# Shaping a minibinder for an archaeal ACT domain protein

The target is an ACT domain-containing protein from a Euryarchaeota archaeon.

Target sequence: MSLLRGVVSLKQFEIFIKNRPGELARVAEALAANGINIVAIASERTRKPMIKIVTNDEQSTQSALSNGKFKFEEHELIVLELSDSPGELVKIARKLANRGLNVESIHILGRQDEYTRIGIVVDNIEKAKDALRL

Starting binder sequence: MYLEFIYKKAEKAAEERFEEHGYAEDLDSLSVSISIEENGKVDVLAILIKKEDGKTYLVHPFILLDKDGEVLSPSNVISVEIN

Co-folded model of the target and the binder:
């Protein structure tokens, strides 16, 4: 049930940046100049300097980043709507781990009433969809 | 720039939350994700992975910030074994 709402083809843009101040601002300004809204931003300490974003317009984002000469990769998201019950995220993580799948990224995409929208990037999206019965 | 400012606030709030609950030594795996609501509040999902005795735990608070980065949500974390 909590897995069916919001299942759409969204993308994460993983943007490789220099390890210095102002890189997120540079990305955000390039997107804003093209009317693109950032839905989610994530980063991890154990990774190379990079910014992971989800936007409201994947095609325009791809073009804006390319025109701005950013180095980036695109990854498909699995979008899930989870209830606020404790352990919902862990249930997903456990199902994926039982299939030997790695979660590369987790994004909070928004909250609405009693539901939290989460986007995940996995190392094998087709196997992950099977594991989650999507 | 506001996005850098607020992301840094979210990261600090996450670090403080984990430190308050005994996870100060696990912060190397810290991952922080934010989404800004239309009303200006900021939804934060913070995650770290703790490995102990051959088991893996996912530790994740959800944190709510106001537009200035001040914490609005209660101080809690959720830690659950995933394997």
């Amino acid at each position: 049930m909590s897995l069916l709402r919001g299942v759409v083809s969204l993308k994460q843009f993983e943007i490789f940046i220099k390890n210095r101040p102002g890189e997120l601002a540079r990305v955000a300004e390039a997107l804003a100049a093209n009317g693109i809204n950032i839905v989610a931003i994530a980063s991890e300490r154990t990774r190379k300097p990079m910014i992971k974003i989800v936007t409201n317009d994947e095609q325009s984002t791809q073009s804006a980043l390319s025109n701005g000469k950013f180095k980036f990769e695109e990854h498909e998201l699995i979008v899930l709507e989870l209830s606020d019950s404790p352990g919902e995220l862990v249930k997903i993580a456990r199902k994926l781990a039982n299939r030997g799948l790695n979660v590369e990224s987790i994004h909070i995409l928004g909250r609405q009433d009693e539901y939290t929208r989460i986007g995940i990037v996995v190392d094998n999206i087709e196997k992950a969809k099977d594991a989650l019965r999507l | 720039m506001y996005l850098e400012f607020i992301y840094k606030k979210a990261e600090k709030a996450a670090e403080e939350r984990f430190e308050e609950h005994g996870y100060a030594e696990d912060l190397d795996s810290l991952s922080v994700s934010i989404s800004i609501e239309e009303n200006g509040k900021v939804d934060v999902l913070a995650i770290l992975i703790k490995k102990e005795d051959g088991k893996t735990y996912l530790v994740h608070p959800f944190i709510l910030l106001d537009k200035d980065g001040e914490v609005l949500s209660p101080s809690n974390v959720i830690s659950v074994e995933i394997n």

Every structure and every effect on binding described here is a computer prediction, not a measurement.

## The first helix and the loop near the target's Arg45

Binder Ser29 sits in a loop and has no lasting contact with the target. What happens when S29T adds a methyl group?

The variant is level with the starting design by the score, so the start remains the baseline. Thr29 rests against the target's Thr46, and the backbone of binder Leu27 gains a hydrogen bond to the target's Arg45, but neither brings a clear benefit.

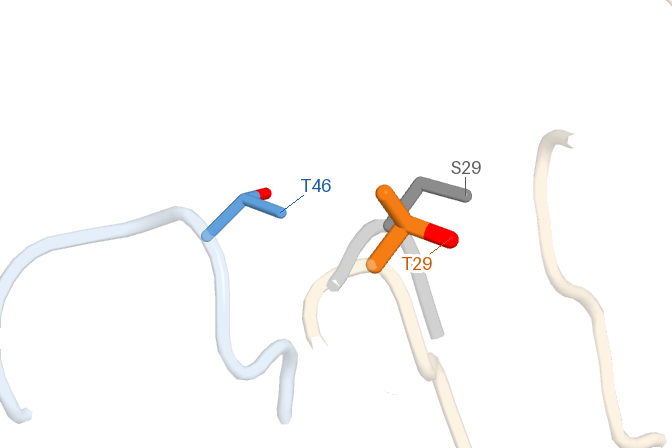
S29T beside the target's Thr46, with the old side chain in gray, the new one in orange and target residues in blue. Only one of the repeated predictions is pictured each time, with dashes for its possible hydrogen bonds; some don't hold up in repeat predictions, and the text doesn't count them.

In the binder's first helix, Tyr7 lies against the target's Ile41 and Ser43 and hydrogen-bonds to the Ser43 backbone, while Glu11 forms a salt bridge with the target's Arg45. How does Y7E+E11D fare?

By the score it is a tie, and the baseline stays. Glu7 gives up the ring's packing but hydrogen-bonds to Ser43, and the shorter Asp11 still reaches Arg45. Binder Glu4 also gains a hydrogen bond to the backbone of target Ala25, so polar contacts may offset the lost packing.

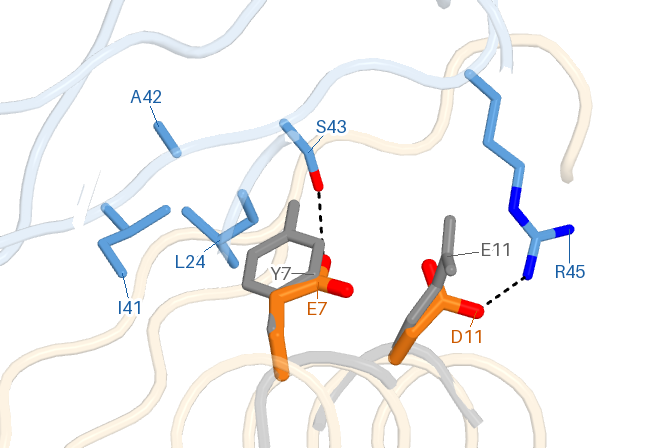
Y7E+E11D with the target's Leu24, Ile41, Ala42, Ser43 and Arg45.

One helical turn later, binder Glu15 leans on the target's Arg45 and forms another salt bridge with it. Binder Glu81, in the last strand, hydrogen-bonds through its backbone to the target's Arg94. What does E15K+E81K do?

This variant is inferior by the score and is dropped. Lys15 puts a positive charge next to Arg45, binder Leu30 loses its hold on that arginine, and Lys81 only grazes Arg94. Repulsion is a plausible cause, though the two swaps cannot be separated here.

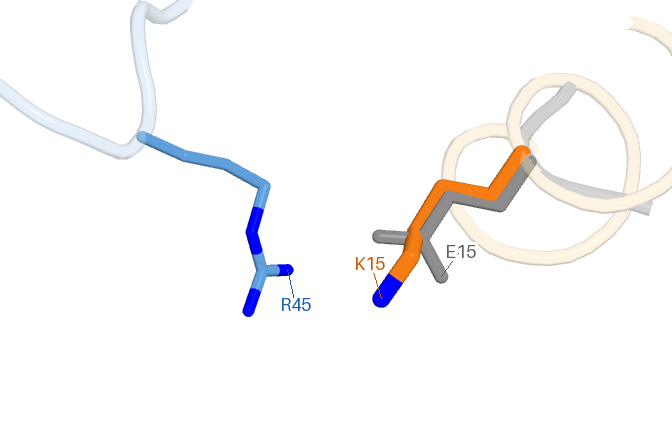
E15K and the target's Arg45.

## The binder's sheet and helix

Binder Glu52, in the second strand, makes no persistent contact with the target. Does reversing its charge with E52K matter?

It does: the variant is superior by the score and becomes the baseline. Lys52 makes no lasting contact either, so the interface does not explain the gain. An effect on the binder's own fold or overall charge is possible.

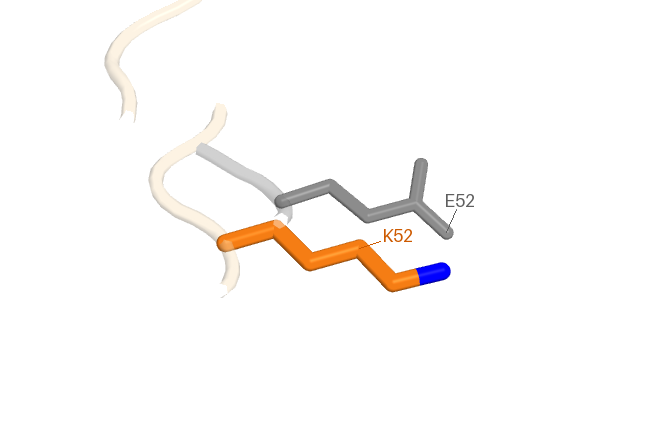
E52K, with no target residue near enough to be drawn.

Binder Glu15 offers the target's Arg45 both packing and an opposite charge. What follows when E15W puts a large aromatic ring there?

The result is inferior by the score, and Glu15 stays. Trp15 still lies against Arg45, but it cannot form a salt bridge, and the one from binder Glu11 disappears too. Together with the lysine variant, this suggests that Arg45 needs a negative partner here, beyond mere contact.

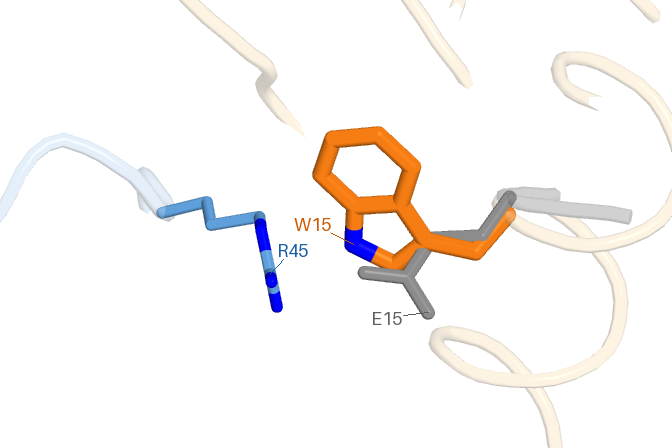
E15W and the target's Arg45.

Binder Glu81 holds the target's Arg94 through a backbone hydrogen bond. How does E81L, a swap to a hydrophobic side chain, compare?

By the score it is inferior, and it is set aside. Leu81 keeps the backbone bond, so the contacts do not account for the drop. Both leucine and the earlier lysine remove a negative charge near Arg94, which may help even without a stable salt bridge.

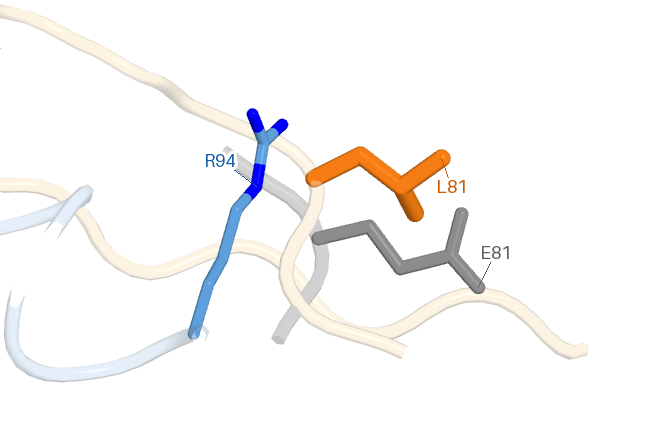
E81L and the target's Arg94.

Near the start of the first helix, binder Leu3 rests on the target's Ile41. What comes of making it polar with L3N?

The variant is comparable by the score, leaving the baseline unchanged. Asn3 only brushes the target's Leu24, and binder Tyr7 loses Ile41. However, binder Tyr2 now covers the target's Ile38 and Ile41 and hydrogen-bonds to the backbone of its Val39, which may compensate.

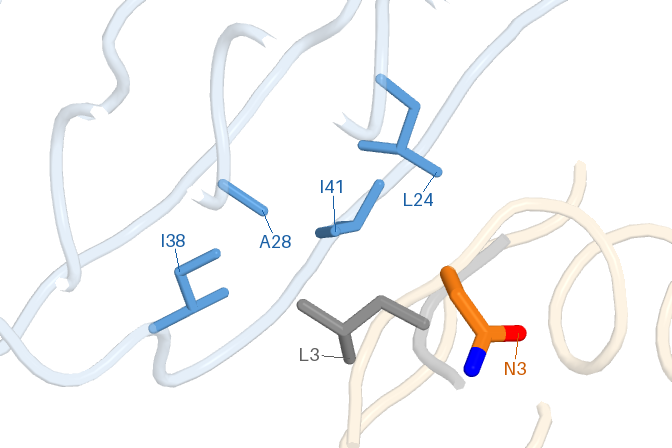
L3N with the target's Leu24, Ala28, Ile38 and Ile41.

## Where the strands meet

Binder Leu30 lies against the target's Arg45 and pairs with its backbone. In the first strand, binder Ser35 hydrogen-bonds to the backbones of target Val39 and Leu109 and touches Ile108 and Leu109, while binder Ile36 skims Val39. Binder Asp43, in the second strand, contacts the target's Ile108 and Arg111. What is the effect of L30A+S35L+I36V+D43Q?

The variant is far inferior by the score and is discarded. Ala30 keeps only the backbone bond, Val36 has no lasting contact, and Gln43 hydrogen-bonds to Arg111. Leu35 touches Ile108 and Arg111 but loses both of serine's hydrogen bonds. That loss is a reasonable suspect, although any of the four swaps could contribute.

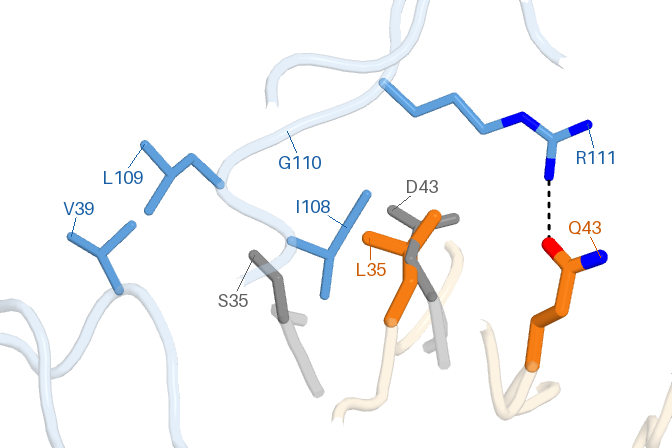
S35L and D43Q with the target's Val39, Ile108, Leu109, Gly110 and Arg111.

What if S35I alone replaces binder Ser35, with its hydrogen bonds to the target's Val39 and Leu109?

This too is far inferior by the score, so serine is kept. Ile35 touches the target's Ala40, Ile108, Leu109 and Gly110, yet makes neither hydrogen bond. Binder Glu11, Asp43 and Leu45 also lose contacts. The site probably needs a small hydroxyl-bearing residue to satisfy the target's backbone, and hydrophobic bulk may push the surrounding interface out of place.

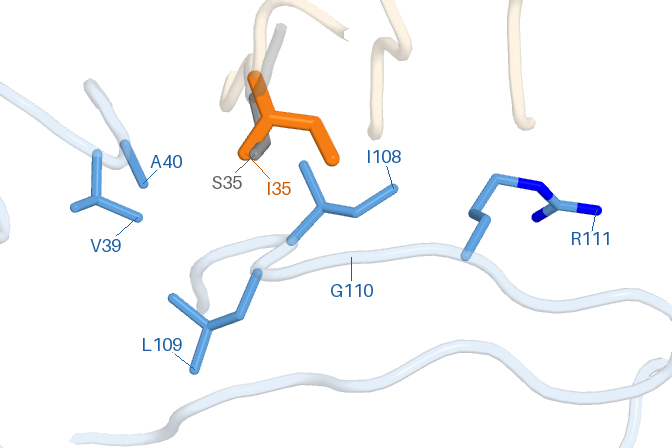
S35I with the target's Val39, Ala40 and Ile108 through Arg111.

## The later strands and the target's strand edge

Binder Thr56, in the third strand, has no regular target partner, and binder Ile78, in the last strand, sits against the target's Pro86. How does T56S+I78Q turn out?

It is superior by the score, and both swaps enter the baseline. Ser56 stays out of contact, Gln78 lies against the target's Val90, and binder Ile82 gains contact with the target's Ala97. The last strand may sit better along this target helix, but neither swap is tested alone.

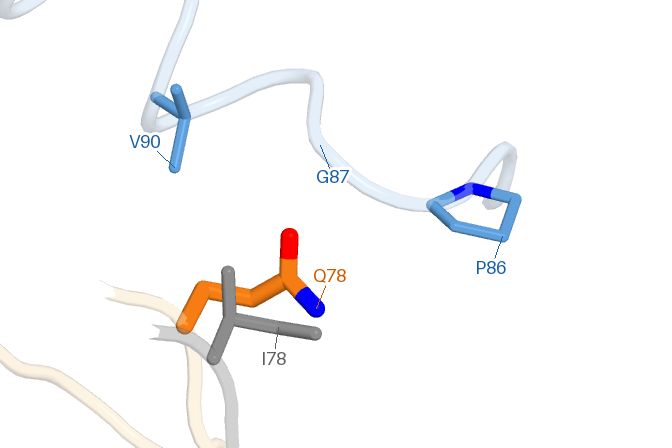
I78Q with the target's Pro86, Gly87 and Val90.

Binder His60, in the third strand, rests against the target's Leu89. What does H60I do opposite that hydrophobic residue?

The score marks it as inferior, and histidine remains. Ile60 still touches Leu89, and some contacts appear elsewhere, but binder Ser33 and Ser35 lose their hydrogen bonds to the backbones of target Ile108 and Leu109. A branched side chain may seat the sheet less well than a flat ring.

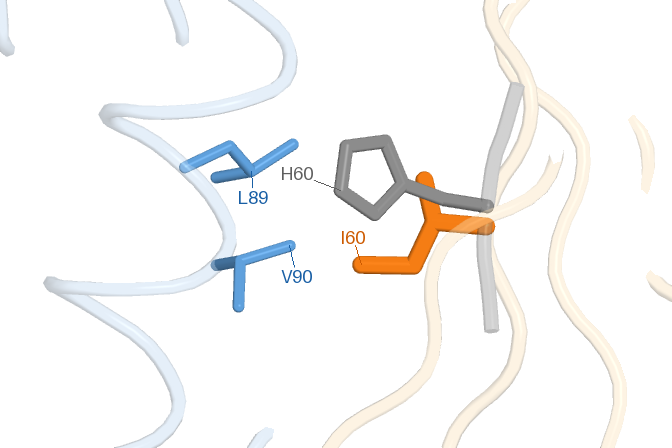
H60I with the target's Leu89 and Val90.

Binder Glu15 and Leu30 both hold the target's Arg45, binder Ile34 pairs backbone to backbone with the target's Ile41, and binder Leu58 just reaches the target's Ile106. Where does E15A+L30E+I34R+L58Y land?

It is far inferior by the score and is not kept. The prediction finds no reliable placement for the binder, so new contacts cannot be read. Losing the Glu15 charge and putting arginine beside a hydrophobic patch could both hurt, but the blame cannot be assigned.

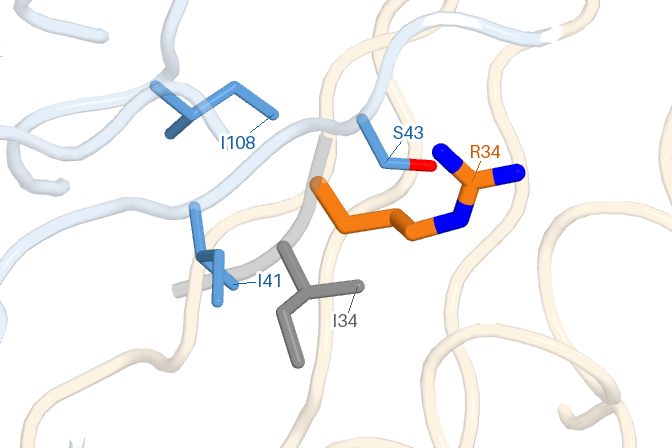
I34R with the target's Ile41, Ser43 and Ile108.

Binder Asp43 touches the target's Ile108 and Arg111, and binder His60 touches its Leu89. Does D43N+H60F shift the balance?

The score shows no real difference, so the baseline holds. Asn43 keeps both contacts, suggesting that the charge here is dispensable. Phe60 reaches the target's Val90 as well as Leu89, consistent with a ring suiting this position.

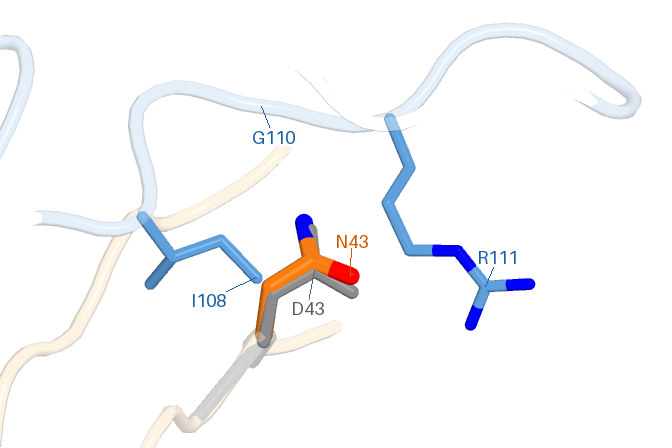
D43N with the target's Ile108, Gly110 and Arg111.

Binder Leu30 meets the target's Arg45 with both backbone and side chain. What does L30E do by itself?

The variant proves inferior by the score, and leucine stays. Glu30 keeps both contacts but forms no salt bridge, while binder Glu11 loses its bridge to Arg45 and binder Ile82 leaves the target's Ala97. Another acid may disturb the existing arrangement around the arginine.

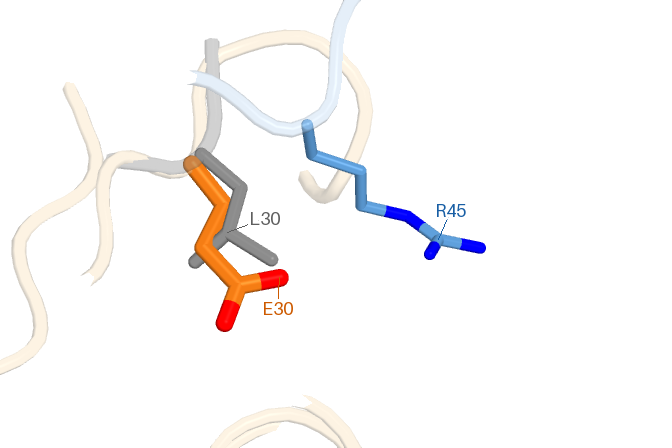
L30E and the target's Arg45.

## The rim and the hydrophobic patches

Binder Met1 lies against the target's Ala25 and Ala28, and binder Ile47, in the second strand, against its Ile106. Binder Glu38, in a loop, and Pro61, in the third strand, have no lasting target contacts. What is the outcome of M1S+E38K+I47T+P61V?

By the score this variant is superior, and all four swaps join the baseline. Ser1 and Thr47 now only graze Ala25 and Ile106, while Lys38 and Val61 stay clear of the target, so the contacts do not explain the gain. Valine suits a strand better than proline and might steady the fold, but no swap is isolated.

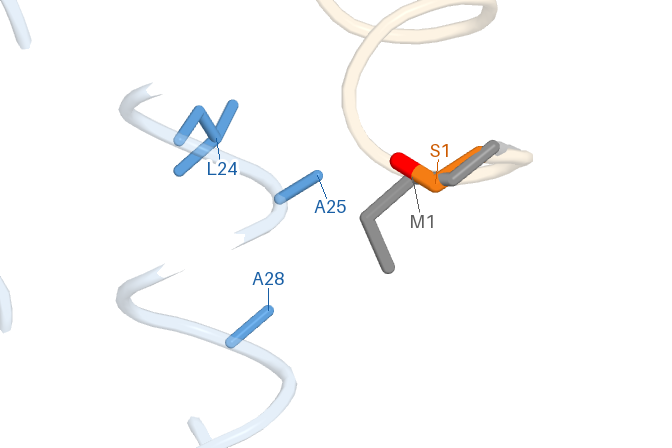
M1S with the target's Leu24, Ala25 and Ala28.

Binder Ser31, in the first strand, lightly touches the target's Ser43 and Glu44. How does S31E perform?

It is on a par with the baseline by the score and is not adopted. Glu31 forms a salt bridge with the target's Lys52 but also presses against the like-charged Glu44 of the target. Attraction and repulsion may roughly cancel.

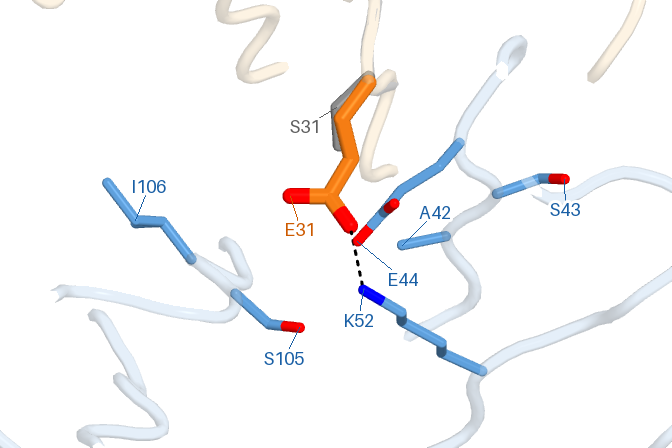
S31E with the target's Ala42, Ser43, Glu44, Lys52, Ser105 and Ile106.

Binder Leu3 covers the target's Leu24 and Ile41, and binder Ile34 pairs with the backbone of that Ile41. Binder Asp43 contacts the target's Ile108 and Arg111, and binder His60 its Leu89. What does L3I+I34L+D43A+H60Y bring?

The variant and the baseline are about equal by the score, so nothing is carried forward. Ile3, Leu34 and Ala43 preserve the old contacts, and Tyr60 adds packing and a hydrogen bond to the backbone of target Val90. Binder Glu37 gains a salt bridge to the target's Arg111, but binder Glu4 and Gln78 each lose a hydrogen bond, so gains and losses may balance.

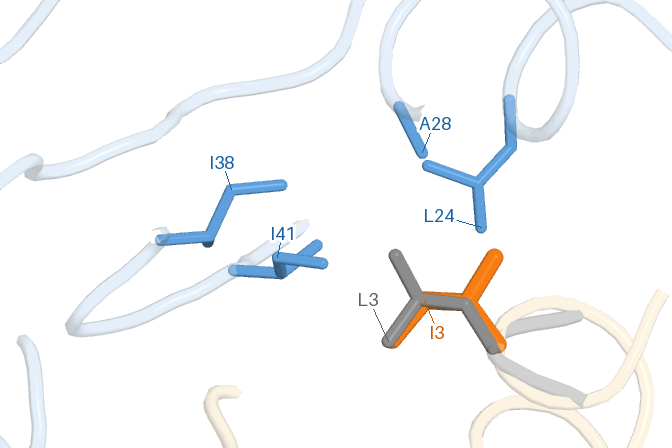
L3I with the target's Leu24, Ala28, Ile38 and Ile41.

## What the target wants from a binder

The best design carries M1S+E38K+I47T+E52K+T56S+P61V+I78Q. It is far superior to the start by the score, and its interface is predicted with confidence.

Final binder sequence: SYLEFIYKKAEKAAEERFEEHGYAEDLDSLSVSISIEKNGKVDVLATLIKKKDGKSYLVHVFILLDKDGEVLSPSNVQSVEIN

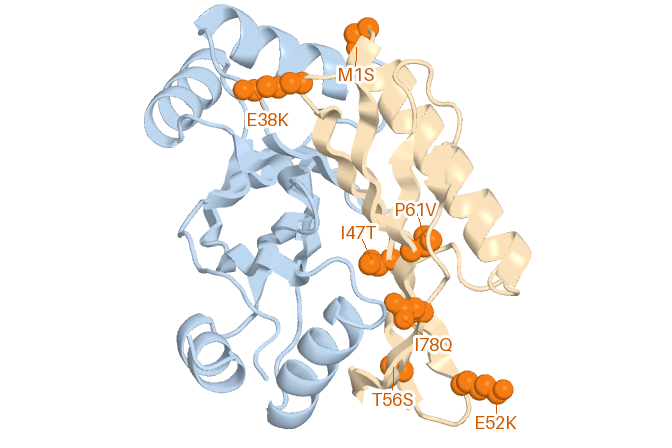
The whole final complex, with the target in pale blue, the binder in pale orange and side chains that differ from the start as orange spheres.

The predictions favor a binder whose residues 30, 32 and 34 pair backbone to backbone with the target's Arg45, Ser43 and Ile41. Binder Ser33 and Ser35 add hydrogen bonds to the target's backbone, and position 35 has the clearest preference, for serine over a larger hydrophobic residue. Around the target's Arg45, the favored binder has acids at 11 and 15 and leucine at 30.

On the other side, binder Leu45 and Phe62 cover the target's Leu89 and Ile108, though neither is varied, and position 60 appears to prefer a ring. Binder Gln78, Val80 and Ile82 follow the target helix bearing Val90, Arg94 and Ala97, with glutamate favored at binder position 81. Binder positions 3, 7 and 43 seem more tolerant.

The predictions argue against hydrophobic bulk at binder position 35, removing the acid at 15 or 81, adding one at 30, and isoleucine at 60. Extra contacts alone often bring no predicted benefit, and most retained swaps make little or no contact with the target, so positions outside the interface also deserve attention.